# A nanobody against a Cyclobacteriaceae DUF4440 protein

This site on a DUF4440 domain-containing protein from Cyclobacteriaceae posed a mixed chemical problem. Aromatic and aliphatic side chains on its strands lay near threonine hydroxyls, exposed loop backbone and a helix bearing both charges, so a binder had to cover greasy surface while satisfying the polar groups around it. All structures and outcomes here were computed, and none was measured in a laboratory.

Target sequence: MDDVLITTGAGTLISGKKALQDYIKRASGPKMYWIRTPEEIKVNPESKLAWETGTWKGYFEDSDKPVVGGNYSAQWTKKSGIWLIQSQLFVTLTLE

Starting nanobody: QVQLQESGGGLVQAGGSLRLSCAASGNISSAIIMGWYRQAPGKEREFVAGIFRNGATYYADSVKGRFTISRDNAKNTVYLQMNSLKPEDTAVYYCAVSFDPVINDSDPNTYWGQGTQVTVSS

The two are predicted to dock like this:
């Protein structure tokens, strides 16, 4: 989505696909991978919107133990004919 | 707001050791990642070492086995122990802290120190 809206786990707002690409490009540090686990998805076919919630975890590239995580929510839209994330909100929480 | 101040840099002969300290003005115990970066003249700033809130550490290949990152939450301080120093370790070393899970210049939740010079003579 060219007009995607993301908030990071500490509340940084990233508005638009170009801003998101620039944010990812400027990230530095160890290589990591991220896993989102959906817990609930609700669809409204009339509005072509979907709501998703779940948990997320981040890992060092060479590890299967998470080092960070939290909750997320996402709004999907099918206005272009395919489901795309229109907005996504993260919050960083304490891992157990 | 967090302000970071590095100390412990200086001139050292190859094979020697230095310990860098990064003192924070605000509480950094809830920071997600803390790290050390370095920038040699004419080069881009590069990652050196990082430590996550859960204690997990990660190192650049060029320093692995020689450098150790640690934190002392009671003193609100992050350390970098540098052993077996080489001339190519010569750089300004920066401390960084982020309340997001990534260190990022574009993120207002990322904070940087002023830097401390490390010079390793051959």
């Amino acid at each position: 989505m060219d007009d995607v809206l993301i908030t990071t786990g500490a509340g940084t707002l990233i508005s638009g696909k170009k801003a998101l690409q620039d944010y990812i490009k400027r990230a530095s540090g160890p290589k990591m991978y991220w896993i989102r686990t959906p817990e609930e998805i609700k669809v409204n076919p009339e509005s072509k919107l979907a709501w998703e919630t779940g948990t997320w975890k981040g890992y060092f590239e060479d590890s299967d133990k998470p080092v960070v995580g939290g909750n997320y929510s996402a709004q999907w839209t099918k206005k272009s004919g395919i489901w795309l994330i229109q907005s996504q909100l993260f919050v960083t929480l304490t891992l157990e | 707001q967090v302000q970071l101040q590095e100390s412990g840099g200086g001139l050292v002969q190859a094979g020697g050791s230095l310990r860098l300290s990064c003192a924070a003005s605000g509480n950094i115990s809830s920071a997600i990642i803390m790290g050390w970066y370095r920038q040699a003249p004419g080069k881009e700033r590069e990652f050196v070492a990082g430590i996550f809130r859960n204690g997990a550490t990660y190192y650049a290949d060029s320093v692995k086995g020689r450098f150790t990152i640690s934190r002392d939450n009671a003193k609100n301080t992050v350390y970098l122990q540098m052993n077996s120093l080489k001339p190519e370790d010569t750089a300004v070393y920066y401390c960084a802290v982020s309340f997001d899970p990534v260190i990022n210049d574009s993120d207002p939740n990322t904070y940087w120190g002023q830097g401390t010079q490390v010079t390793v003579s051959s």

Numbering runs sequentially along each chain, without an antibody scheme. At the start, the nanobody's CDR2 lay against target Phe60, Val67 and Val68, while CDR3 spanned target Thr8, Thr12, Trp34 and the helix around Tyr23. Each candidate made swaps in the best nanobody so far, called the current lead.

## The edge of CDR2

The first candidate was Tyr58Lys, at a tyrosine that rested on target Pro30 and Phe60. Scored against the target, it showed a predicted gain in affinity and became the current lead. Lysine kept both contacts and added a salt bridge to target Asp62. Its methylene chain probably stood in for the ring while its charge supplied the gain.

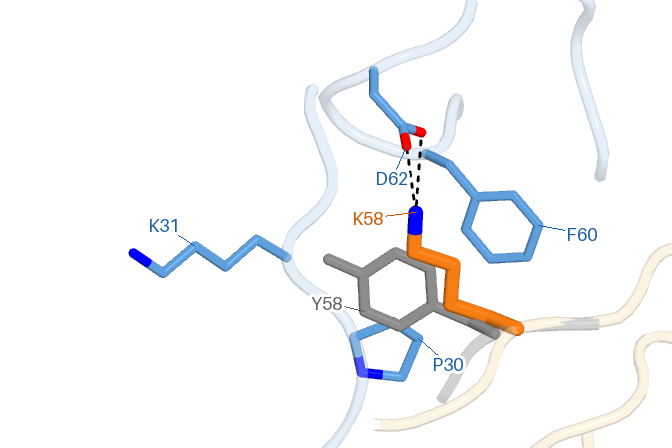
Tyr58Lys near target Pro30, Phe60 and Asp62, with the old side chain gray, the new one orange and target residues blue. Each close-up shows one of several predicted models, with close polar atoms joined by dashes; only those that persist from model to model count as bonds in the text.

## CDR3 across the strands

Phe99Trp + Asp100Glu + Pro101Ser + Val102Met changed a continuous stretch. Binder Phe99 had grazed target Ala10, and Asp100 had hydrogen-bonded to target Thr8, Thr12 and nearby backbone. Pro101 had touched target Trp34, Trp56 and Val68, and Val102 target Tyr23 and Ala27. Judged against the current lead, the set improved predicted binding and was kept. Glutamate retained the threonine bonds, and methionine traded target Tyr23 for Trp34. That reach may have helped, though no swap was isolated.

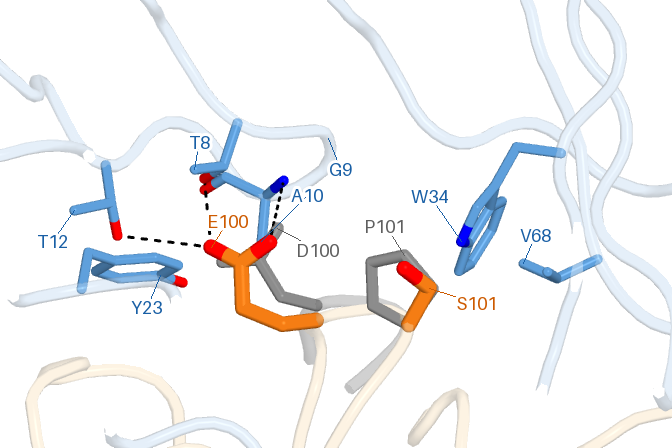
Asp100Glu and Pro101Ser with target Thr8, Thr12, Trp34 and Val68.

Ala56Gly + Trp99Phe + Glu100Asp + Met102Val trimmed an alanine touching target Val67 and reverted the residues facing target Ala10, the threonines and Trp34. Binding dropped, per the model. Glycine made little contact and valine missed target Trp34, so lost packing may have outweighed the hydrogen bonds regained with target Gly9 and Ser28.

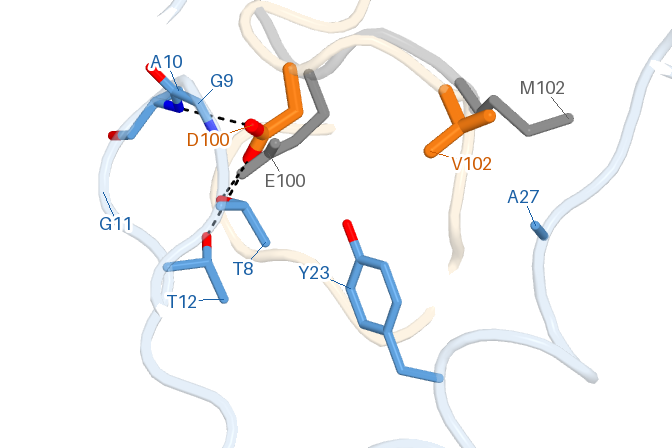
Glu100Asp and Met102Val with target Thr8, Gly9, Thr12 and Ala27.

Met102Tyr alone replaced the methionine lying on target Ala27 and Trp34. Built from the current lead, it was predicted to be the weaker binder. Tyrosine kept only the alanine contact, perhaps because a rigid ring could not follow methionine's path.

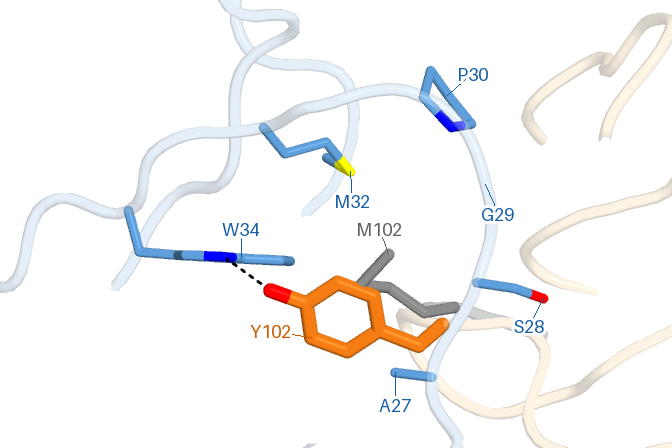
Met102Tyr with target Ala27, Met32 and Trp34.

## The target helix and adjoining loop

Ser106Arg replaced a serine resting against target Arg26. The candidate scored about the same in predicted affinity and was not adopted. The new arginine still touched Arg26, bringing like charges together, while binder Asp105 gained a salt bridge to that same residue. Repulsion and attraction may have roughly cancelled.

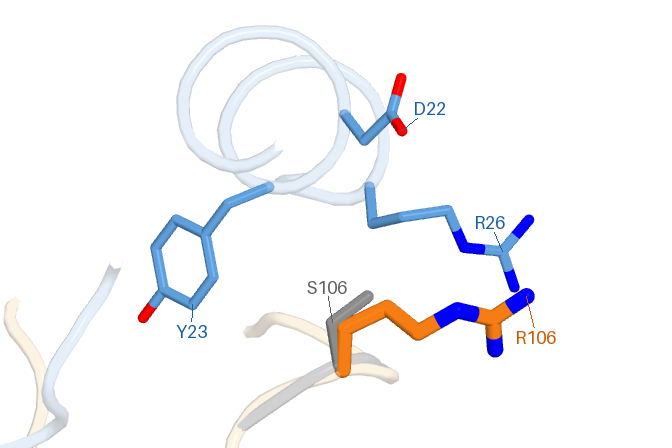
Ser106Arg with target Asp22, Tyr23 and Arg26.

Met102Leu again replaced the side chain on target Ala27 and Trp34. Against the current lead, it conferred diminished binding in the prediction. Leucine touched target Tyr23 and Ala27 but, like tyrosine, missed Trp34. This suggested that methionine's length and flexibility mattered beyond simple hydrophobicity.

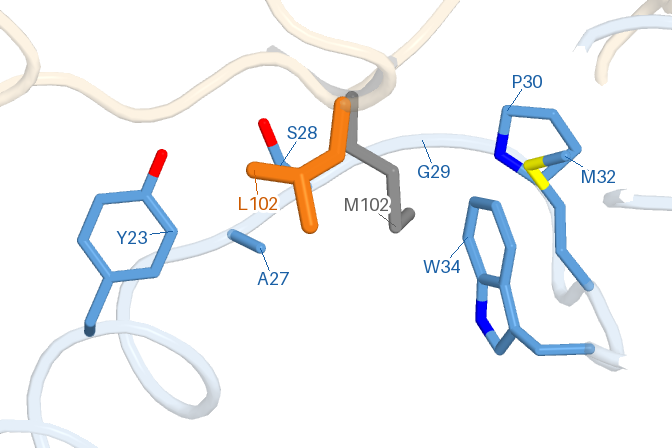
Met102Leu with target Tyr23, Ala27 and Trp34.

Ser106Leu + Asp107Ser changed the serine on target Arg26 and an aspartate hydrogen-bonded to target Thr12 and Tyr23. Modelled binding rose, and the pair was carried forward. Leucine spread across target Asp22, Tyr23 and Arg26, serine kept the Thr12 bond, and binder Met102 gained target Met32. Better helix coverage was a plausible cause, as was removing a charge that is costly to bury.

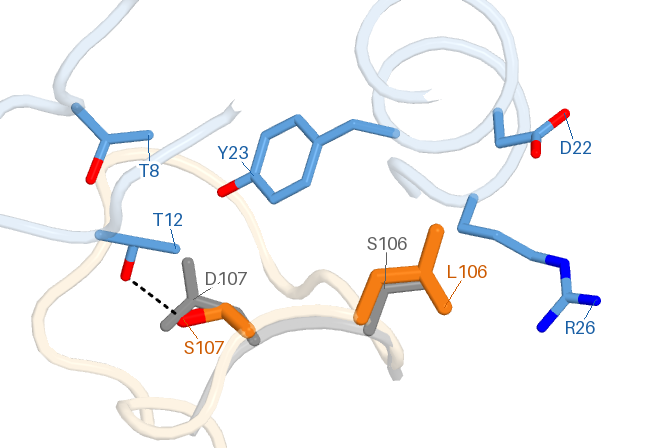
Ser106Leu and Asp107Ser with target Thr12, Asp22, Tyr23 and Arg26.

## CDR2 and CDR3 across the site

Asn54Leu + Leu106Val altered an asparagine touching target Val67 and the leucine covering the helix. The resulting variant was computed to be weaker than the current lead. Leu54 lay against target Leu95 and Glu96 instead, and the shorter valine lost target Asp22. Either change could have been responsible.

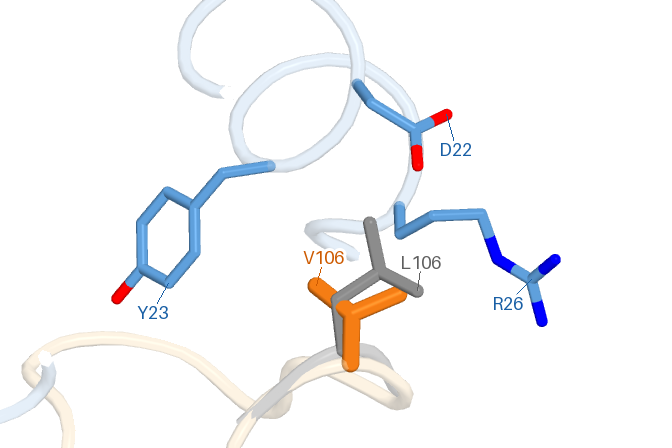
Leu106Val with target Asp22, Tyr23 and Arg26.

Asn54Leu + Glu100Asp + Asn104Tyr + Leu106Phe changed those same positions, the threonine-binding glutamate and binder Asn104, which had bonded to the backbone of target Tyr23 and touched Arg26 and Ala27. Scoring predicted a large loss in affinity. The nanobody could not be placed reliably, leaving no new contacts to interpret. Crowding the helix with aromatic rings was one possible cause.

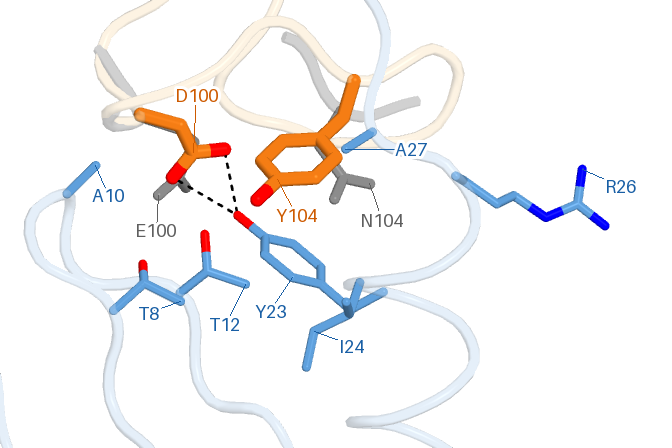
Glu100Asp and Asn104Tyr with target Thr8, Thr12, Tyr23 and Arg26.

In Phe52Thr + Thr57Glu + Ile103Phe + Asn104Ser, the outgoing Phe52 had covered target Met32, Phe60, Val67 and Val68, while Thr57 had only brushed target Phe60. Ile103 had paired backbones with target Ser28, and Asn104 had held the helix. Compared with the current lead, predicted binding was greatly diminished. No dependable bound arrangement emerged, so the loss of the ring from the hydrophobic patch remained only a suspect.

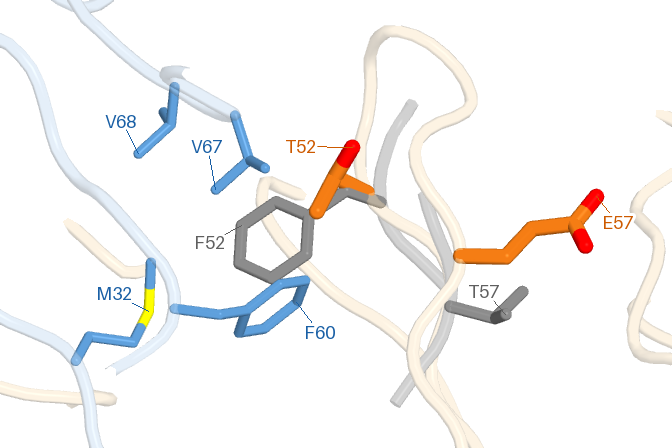
Phe52Thr and Thr57Glu with target Met32, Phe60, Val67 and Val68.

Trp99Phe + Glu100Asp reverted the tryptophan skimming target Ala10 and the glutamate bonded to target Thr8 and Thr12. Binding fell sharply, per the model. Yet aspartate kept both threonine bonds and added others to target Tyr23 and the Ala10 backbone, while phenylalanine stayed peripheral. The contacts did not explain the loss.

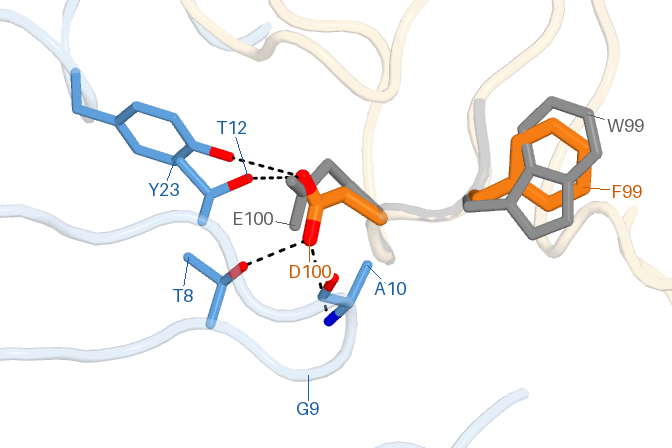
Trp99Phe and Glu100Asp with target Thr8, Ala10, Thr12 and Tyr23.

Ile33Val + Met102Val + Leu106Gly + Ser107Asn changed a CDR1 residue with no lasting target contact, the methionine on target Ala27, Gly29, Met32 and Trp34, the helix-covering leucine and the serine bonded to target Thr12. This variant was expected to be the weaker binder. Asparagine preserved the bond, but Val102 lost target Gly29 and Met32, and glycine scarcely reached the helix. Reduced nonpolar coverage was the likely cost.

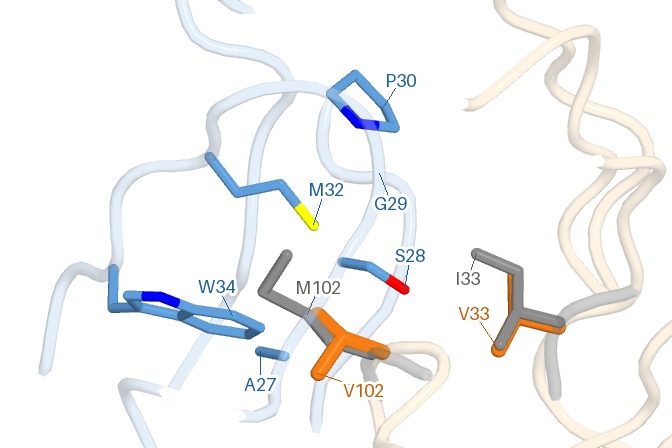
Met102Val and Ile33Val with target Ala27, Gly29, Met32 and Trp34.

## The hydrophobic patch and its surroundings

Ser30Asn + Ile33Val + Phe52Tyr + Arg53Lys involved just one residue in steady contact, Phe52, on target Met32, Phe60, Val67 and Val68. The candidate scored a predicted gain in affinity and became the current lead. Tyrosine kept all those partners except Met32. Binder Asn54 gained a bond to the backbone of target Pro66, and Ser101 reached target Trp56. The loops may have seated better, but the credit belonged to the whole set.

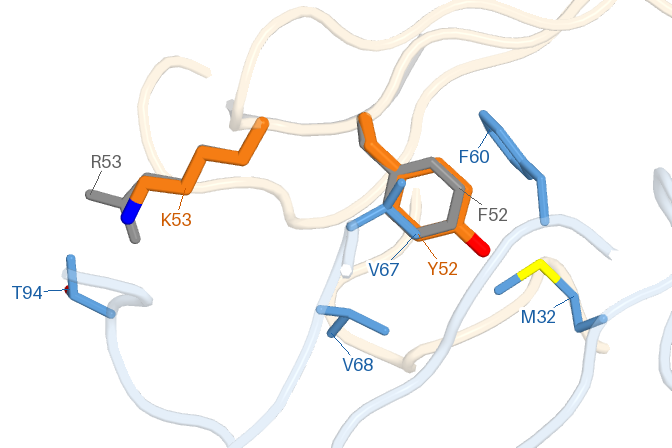
Phe52Tyr and Arg53Lys with target Met32, Phe60, Val67 and Val68.

Tyr52Trp + Asn54Leu + Lys58Ile + Pro108Ser replaced that tyrosine and the binder's partners for target Pro66, Asp62 and Thr12, respectively. Judged against the current lead, it conferred much poorer predicted binding. Tryptophan exchanged target Val68 for Pro30, and the Pro66 hydrogen bond, Asp62 salt bridge and proline's contact with Thr12 all disappeared. These losses probably added up.

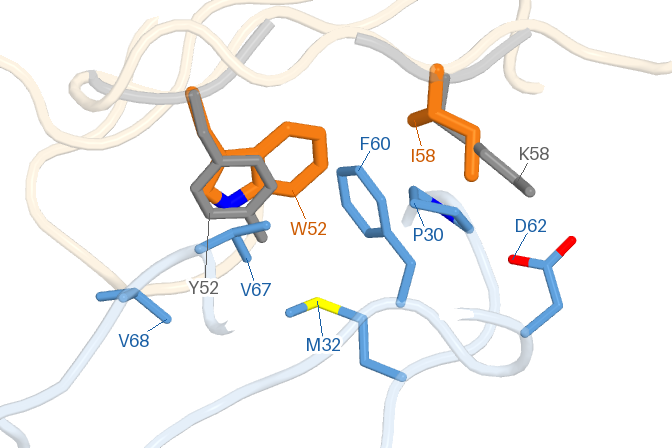
Tyr52Trp and Lys58Ile with target Pro30, Phe60, Asp62 and Val68.

Lys53Leu + Ser101Thr + Asp105Ser + Pro108Ile changed a lysine with no stable target partner, the serine against target Trp34, Trp56 and Val68, an aspartate by then salt-bridged to target Arg26, and the proline on target Thr12. Modelled binding dropped steeply. Threonine lost Trp34, the salt bridge gave way to a hydrogen bond, and isoleucine hardly met Thr12. Any of these could have contributed.

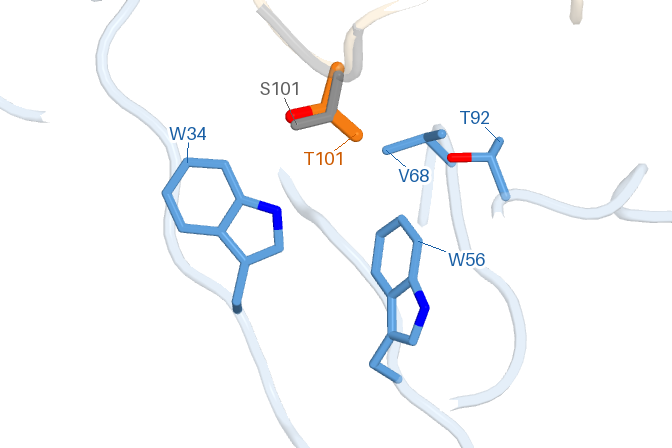
Ser101Thr with target Trp34, Trp56 and Val68.

Tyr52Trp + Ser101Thr + Ile103Lys + Leu106Val altered the binder's contacts with the target's Phe60 patch, tryptophan pair, Ser28 backbone and helix. The variant was predicted to be by far the weaker binder. Tryptophan again missed target Val68, and valine again missed target Asp22. Threonine kept serine's partners this time and lysine kept the backbone bond, so poorer fit at binder positions 52 and 106 was a plausible but unproven explanation.

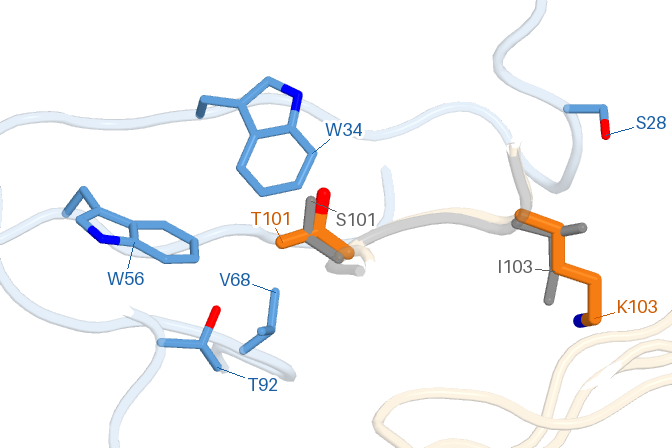
Ser101Thr and Ile103Lys with target Ser28, Trp34, Trp56 and Val68.

Tyr52Phe + Lys58Tyr reverted the tyrosine on target Phe60, Val67 and Val68 and the lysine paired with target Asp62. It scored a loss in predicted affinity. Phenylalanine recovered target Met32, but the salt bridge vanished, as did binder Asn54's bond to target Pro66. This agreed with the earlier benefit of Lys58 without establishing a separate value for Tyr52.

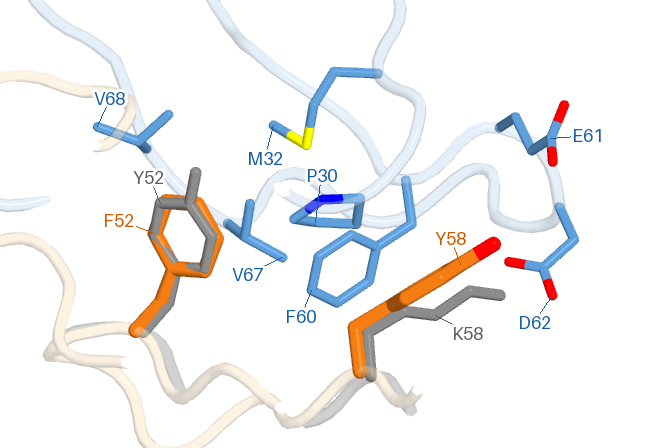
Tyr52Phe and Lys58Tyr with target Met32, Phe60, Asp62 and Val67.

## The whole interface

The best design was the lead formed by Ser30Asn + Ile33Val + Phe52Tyr + Arg53Lys. It also carried Tyr58Lys, Phe99Trp + Asp100Glu + Pro101Ser + Val102Met, and Ser106Leu + Asp107Ser. It was predicted to bind far better than the start, with a confidently modelled interface.

Final sequence: QVQLQESGGGLVQAGGSLRLSCAASGNISNAIVMGWYRQAPGKEREFVAGIYKNGATKYADSVKGRFTISRDNAKNTVYLQMNSLKPEDTAVYYCAVSWESMINDLSPNTYWGQGTQVTVSS

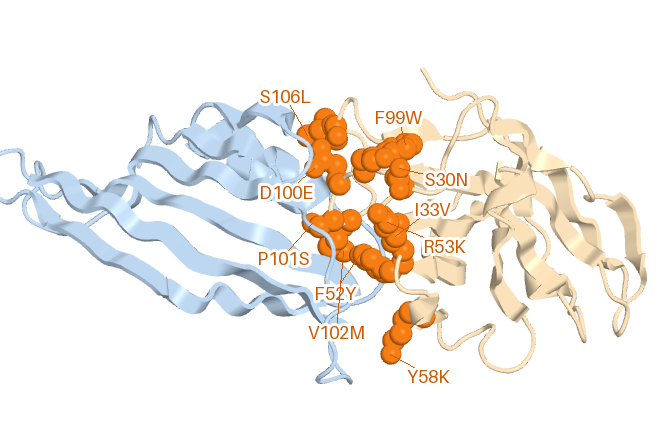
The final complex, with the target pale blue, the binder pale orange and side chains that differ from the start as orange spheres.

The predictions most clearly favored two binder features, both tested by single swaps: a lysine at 58 reaching target Asp62, and a flexible methionine at 102 reaching target Trp34, where leucine and tyrosine did worse.

Evidence from grouped swaps favored Tyr52 on the target's Phe60 patch, Trp99 together with a threonine-binding Glu100, a small Ser101 against the target tryptophans, and Leu106 across the helix beside a neutral Ser107. The best design also retained binder Tyr37 and the Ile103 backbone on target Ser28, Asn104 and Asp105 on the helix, and Pro108 and Asn109 on target Thr12.

The predictions disfavored combinations that shortened Leu106, returned Glu100 to aspartate, put threonine at 101 or leucine at 54, replaced Asn104, or gave position 52 tryptophan or threonine. Extra hydrogen bonds alone were a poor guide. Overall, they favored nonpolar side chains sized to each patch, with complementary charges at the edges.